# Shaping a minibinder for a Cellulomonas ricin B lectin domain

The starting design is a helical minibinder of 71 residues, set against a site made of loops, some strand and a little helix. Its target is a ricin B lectin domain-containing protein from Cellulomonas, possibly shown here as just one domain.

Target sequence: MLSLGTSSRAQVAPGYWEVRNRQTSECLTVKDALPYHAADVRVAWCAGGVHQGWRLDPVGDEYYQVRVLHTGMCLDVAYRGTTNGSDVIQGVCQPTWKQTSYNQHWKLVAVDGHFLLVPRHAQGMCLDKDGWGDAIIWTCDANKWWQQWSFS

Starting binder: QESEEERKARENRLKHRQAYPVMNENAKEVLKAKNEEEFVEKMKKILEKHGLPVNIEELKDFYEIAKAQLQ

The binder's first helix runs from the target's Trp138 and Trp132, past a cluster of aspartates, to Tyr79. A binder loop also meets Tyr79, and the third helix lies along the target's Arg80, Gln94, Val92 and His37.

All structures and outcomes here are computed, and none has been tested by experiment. Each step changes the binder and compares the result with the incumbent, the best design so far.

## The third helix and the tryptophan edge

The binder's Pro21 has no steady target contact, Asp61 pairs with the target's Arg80 and touches Gln94, and Ile65 rests on His37 and Val92. Does predicted binding get better or worse with P21Y, D61Y and I65V?

Most likely neither, so the start remains the incumbent. Tyr61 gives up the salt bridge but reaches the target's His37 and hydrogen-bonds to Val92's backbone. Val65 keeps the old contacts, and Tyr21 finds none. Elsewhere, the binder gains contacts with His37, while Asn55 loses its hydrogen bond to the target's Tyr79. Gains and losses may cancel.

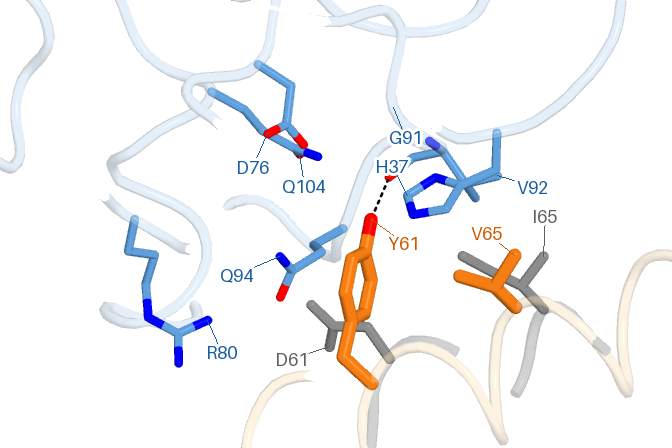
D61Y and I65V near the target's His37, Arg80, Val92 and Gln94, with old side chains gray, new ones orange and target residues blue. Here and below, any dashes link polar atoms that lie close in one sampled model; the text follows the consensus of the predictions, so the two can differ.

Glu5 hydrogen-bonds to the target's Asn84 and leans on Trp138, Pro53 touches Tyr79, and Asp61 pairs with Arg80. What is the net effect of E5L, P53A and D61N?

A large predicted loss in binding. Leu5 still meets Trp138 but cannot make the hydrogen bond, Ala53 falls short of Tyr79, and neutral Asn61 trades the salt bridge for a hydrogen bond to Gln94. Any of these could contribute.

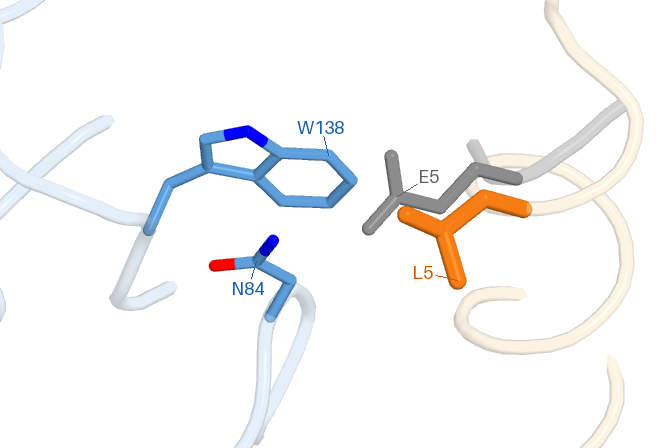
E5L beside the target's Asn84 and Trp138.

Glu6 touches the target's Trp138, Asn55 touches Tyr79 and hydrogen-bonds to its backbone, and Glu57 lies against Arg80. Do E6A, N55D and E57K bring stronger binding?

No, predicted binding weakens. Ala6 retains its contact, but Asp55 loses the hydrogen bond and Lys57 only grazes Arg80. Aspartate lacks asparagine's side-chain donor, and lysine brings a positive charge toward arginine, so both are plausible causes.

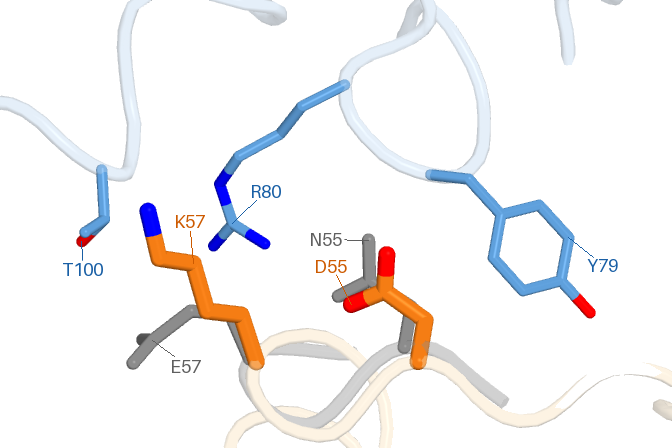
N55D and E57K near the target's Tyr79, Arg80 and Thr100.

## The first helix and the margins of the site

Asn24, in the first helix, has no steady contact with the target. Would you keep N24T or drop it?

Either would do, since predicted binding hardly shifts, and the incumbent stays. Thr24 makes no steady contact either, which probably explains the indifference.

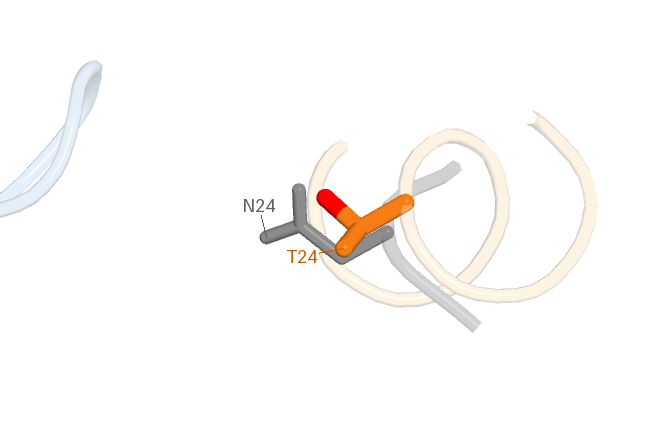
N24T, with no target residue close enough to draw.

Arg17 forms salt bridges with the target's Asp40, Asp87 and Asp134. Glu58 touches Tyr79, and Ile65 meets His37 and Val92. Is binding likely to be better or worse with R17L, E58F and I65L?

Much worse, by prediction. The binder can no longer be placed with confidence, so its new contacts are unknown. Leucine cannot balance a cluster of negative charges, making R17L a natural suspect, though it is not tested alone.

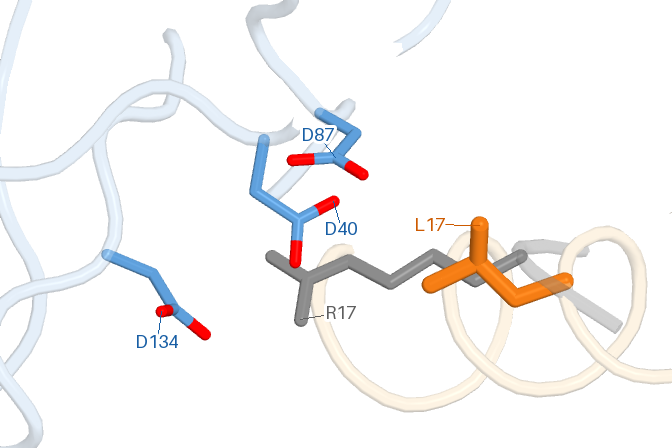
R17L, laid onto the earlier design's pose, beside the target's Asp40, Asp87 and Asp134.

Arg13 pairs with the target's Asp130 and Asp134, hydrogen-bonds to Gly85's backbone and touches Asp87 and Ile136. Glu6 meets Trp138, and Glu58 meets Tyr79. What do E6D, R13M and E58D do to binding overall?

They bring a large predicted loss, again with no reliable placement. Methionine is long but lacks arginine's charge and side-chain donors. That probably matters, although the shortened acidic side chains may share the blame.

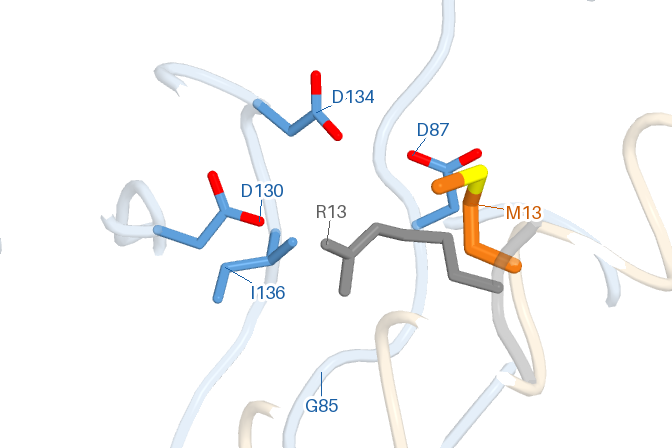
R13M, laid onto the earlier design's pose, among the target's Gly85, Asp87, Asp130, Asp134 and Ile136.

Gln69, in the third helix, does not steadily touch the target. Does Q69M strengthen binding?

No, it is predicted to weaken it. Met69 has no steady contact either, and the contacts do not explain the decline.

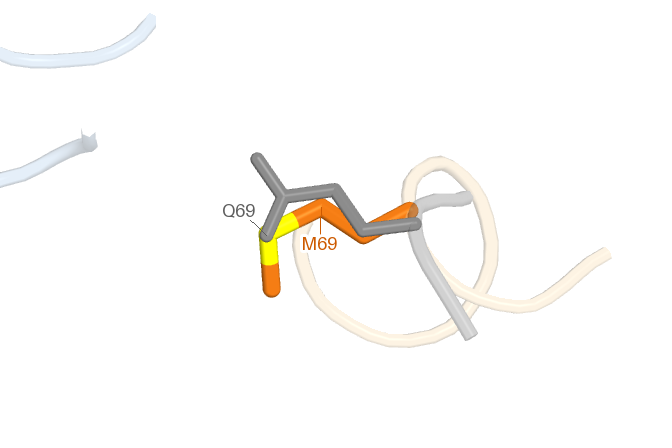
Q69M, with no target residue near enough to show.

## Around the target's Tyr79 and His37

Tyr20 rests against the target's Ala38 and Tyr79, Asp61 pairs with Arg80, and Ile65 touches His37 and Val92. Would you keep the variant with Y20R, D61E and I65L?

Drop it, because predicted binding suffers badly. Arg20 gains salt bridges to Asp40 and Asp87 but leaves Tyr79. Glu61 exchanges Arg80 for Tyr79, and Leu65 loses Val92. The binder's His16 contact and Asn55 hydrogen bond with Tyr79 also vanish, though Glu58 gains a hydrogen bond there. The new charge pairs apparently cannot make up for the disrupted fit.

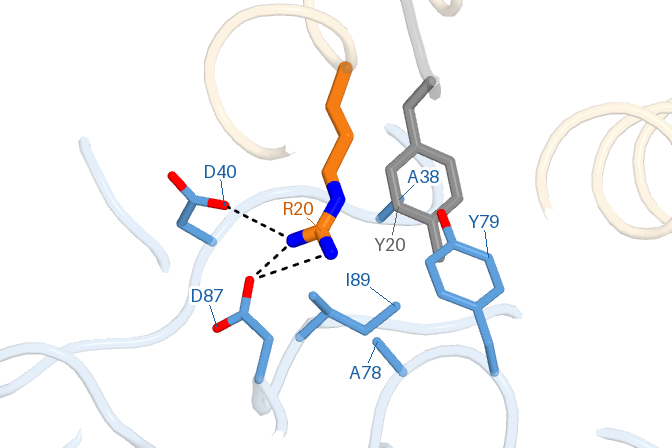
Y20R near the target's Ala38, Asp40, Tyr79 and Asp87.

Pro21 and Met23 in the first helix, and His50 in the second, all lack steady target contacts. How does the variant with P21K, M23Q and H50R compare with the incumbent?

It is predicted to bind better, and all three changes are carried into a new incumbent. Gln23 hydrogen-bonds to the target's Tyr79, while Lys21 and Arg50 find no steady partner. The binder's Tyr20 now touches Ala78 and hydrogen-bonds to Tyr79's backbone, and Arg13 settles against Gly85. Glutamine's amide may help directly, and removing proline may relax the helix, but neither effect is isolated.

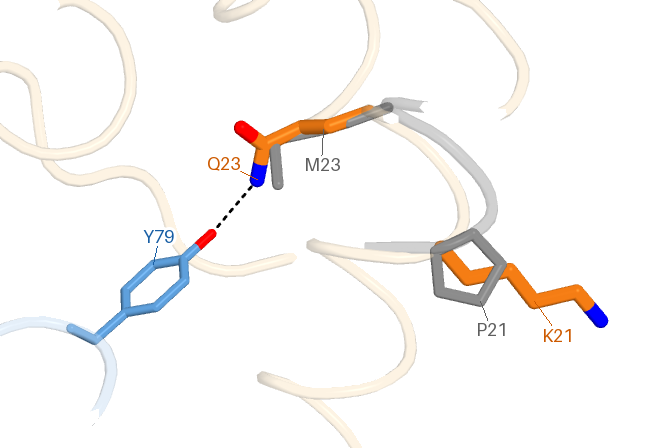
M23Q and P21K, shown with the target's Tyr79.

Glu5 engages the target's Asn84 and Trp138, Ala19 just brushes Tyr79, and Ile65 sits on His37 and Val92. What is the net effect of E5D, A19L and I65L?

A large loss in modelled binding. Asp5 loses its contacts, perhaps for lack of reach, while Leu19 and Leu65 touch much what their predecessors did. The hydrogen bonds from the binder's Tyr20 and Asn55 to Tyr79 disappear, as does Pro53's contact, suggesting a disturbance across the site.

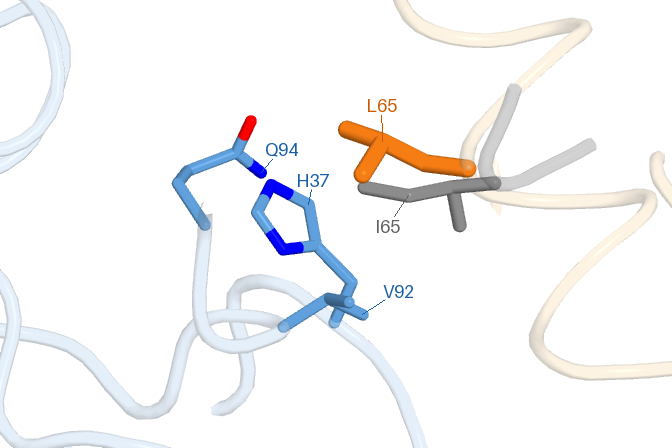
I65L beside the target's His37, Val92 and Gln94.

The binder's Asn24 and Val40 have no steady target contacts, while Asp61 pairs with the target's Arg80 and touches Gln94. Do N24D, V40I and D61Y give stronger binding?

No, predicted binding falls sharply. Tyr61 again reaches His37 and Val92's backbone in place of Arg80, adding a hydrogen bond to Gln104. Asp24 and Ile40 make no steady contact. The binder shifts, losing Pro53's contact and Asn55's hydrogen bond with Tyr79, along with Glu57's contact with Arg80. Since D61Y was tolerated earlier, its companions or the altered incumbent probably matter.

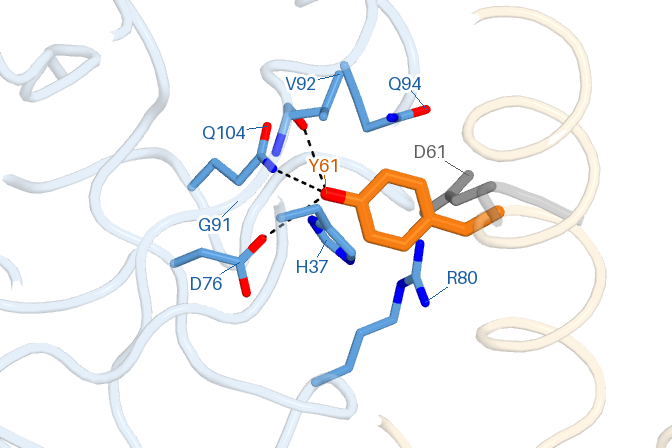
D61Y among the target's His37, Arg80, Val92, Gln94 and Gln104.

## The aspartate cluster, Tyr79 and Arg80

Ala9 lies against the target's Gly85 and His16 against Tyr79. Tyr20 touches Ala38, Ala78, Tyr79 and Ile89, and hydrogen-bonds to Tyr79's backbone. Would you keep or drop the combination of A9E, H16R and Y20R?

Drop it, as binding is expected to be far weaker. Both new arginines leave Tyr79 and pair with Asp87, and Glu9 has no steady contact. The binder shifts, pulling Glu5 and Glu6 off the target's Trp138. The acidic cluster may draw the extra arginines in at the expense of the helix's fit.

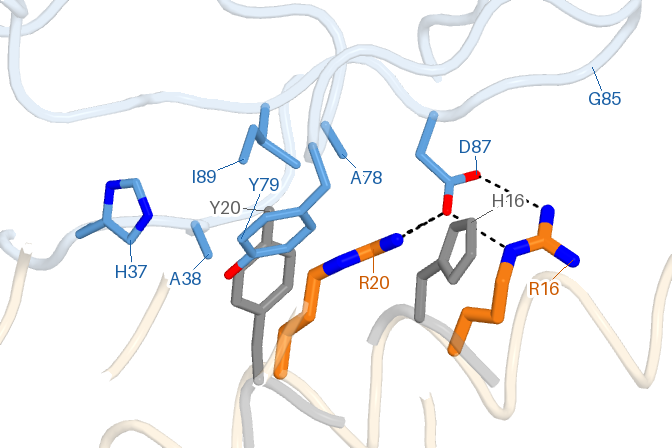
Y20R and H16R near the target's Ala38, Ala78, Tyr79 and Asp87.

In the incumbent, Glu58 touches the target's Tyr79 and forms a salt bridge with Arg80. Is binding better or worse with E58K?

Much worse, according to the prediction. Lys58 still touches Tyr79 but puts a positive charge beside Arg80. The binder's Tyr20 and Gln23 lose their hydrogen bonds to Tyr79, and Pro53 loses contact. This change comes alone, so the loss belongs to it, most likely because attraction has become repulsion.

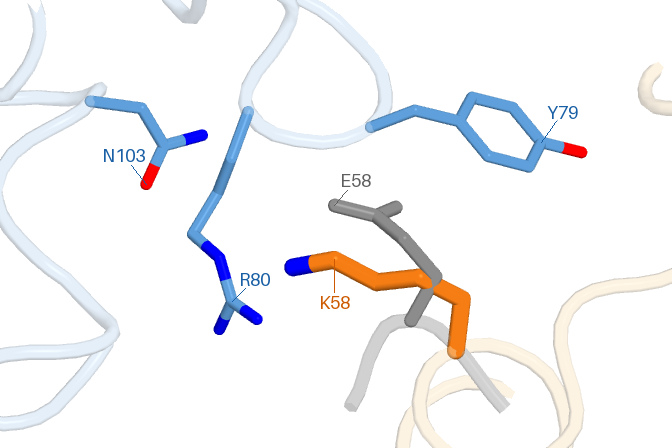
E58K near the target's Tyr79, Arg80 and Asn103.

Arg10 rests on the target's Trp132, Arg17 pairs with Asp40, Asp87 and Asp134, and Asp61 pairs with Arg80. What is the overall effect of R10K, R17F and D61E?

A large predicted loss, with no trustworthy binding position. R10K and D61E preserve charge, whereas R17F offers the aspartates a nonpolar ring. As with R17L, the lost arginine is the likeliest cause, but it is not isolated.

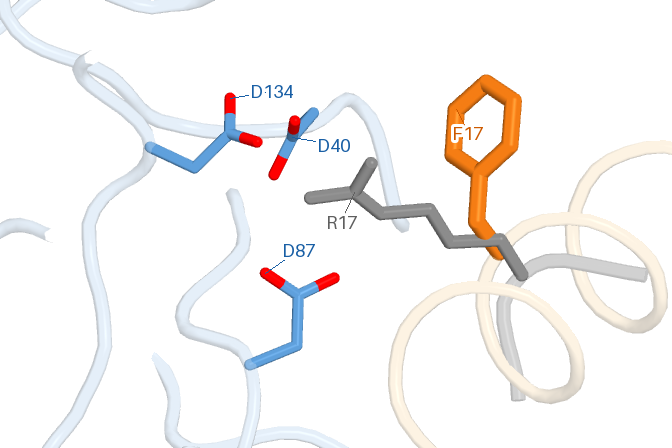
R17F, laid onto the earlier design's pose, near the target's Asp40, Asp87 and Asp134.

His16 lies against the target's Tyr79. Does H16I bring stronger binding?

Yes, stronger binding is predicted, and this variant becomes the incumbent. Ile16 touches the same tyrosine, so the gain may come from a branched, nonpolar side chain suiting the ring better than polar histidine does.

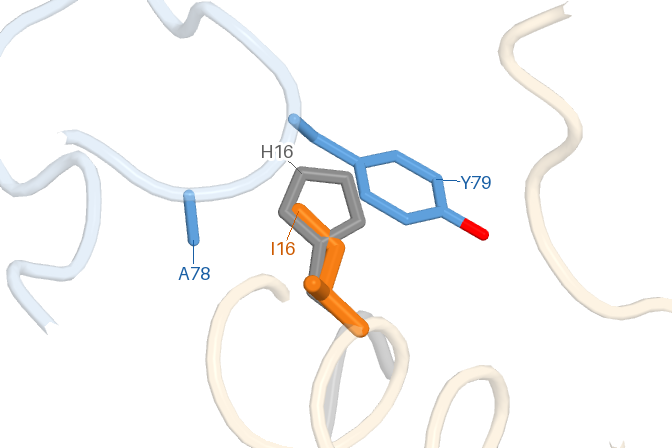
H16I beside the target's Ala78 and Tyr79.

Glu57 now touches the target's Arg80 and Thr100. Would you keep E57L or drop it?

It makes little difference to predicted binding, so the incumbent stands. Leu57 keeps both contacts, suggesting that this position does not need a negative charge.

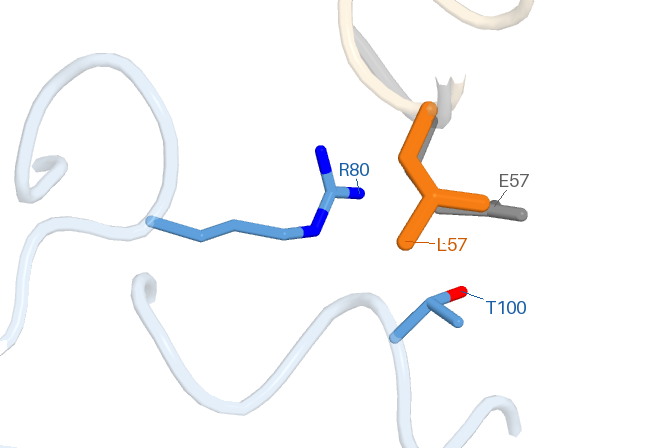
E57L beside the target's Arg80 and Thr100.

## What this target wants

The best design carries H16I, P21K, M23Q and H50R. It is predicted to bind better than the start, with a confidently modelled interface.

Final binder: QESEEERKARENRLKIRQAYKVQNENAKEVLKAKNEEEFVEKMKKILEKRGLPVNIEELKDFYEIAKAQLQ

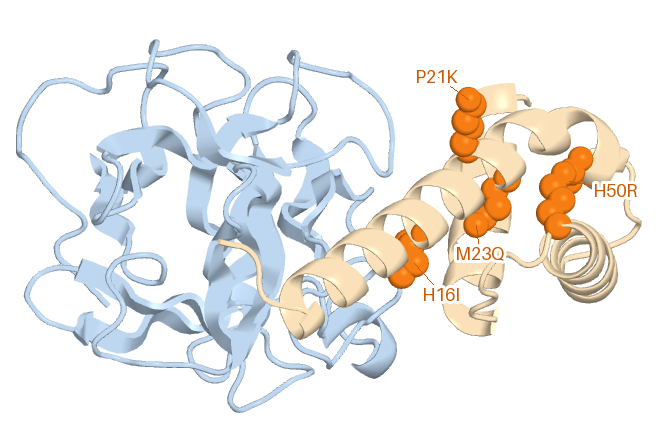
The whole final complex, with the target pale blue, the binder pale orange and side chains that differ from the start as orange spheres.

The predictions favor arginines at binder positions 13 and 17, facing the target's Asp40, Asp87, Asp130 and Asp134. Around the target's Tyr79, they favor nonpolar Ile16, aromatic Tyr20 and hydrogen-bonding Gln23, supported by Pro53 and Asn55 in the binder's loop.

Opposite the target's Arg80, they favor an acid at position 58. Asp61 pairs there too, though tyrosine is tolerated in one combination, and position 57 accepts leucine. At the edges, the best design keeps Glu5 against the target's Asn84 and Trp138, and Ile65 against His37 and Val92.

The clearest thing to avoid is a positive charge at position 58. The predictions also discourage methionine at 69 and, on evidence from combined changes only, nonpolar residues at 13 or 17, arginine at 16 or 20, replacing Glu5, and leucine at 65.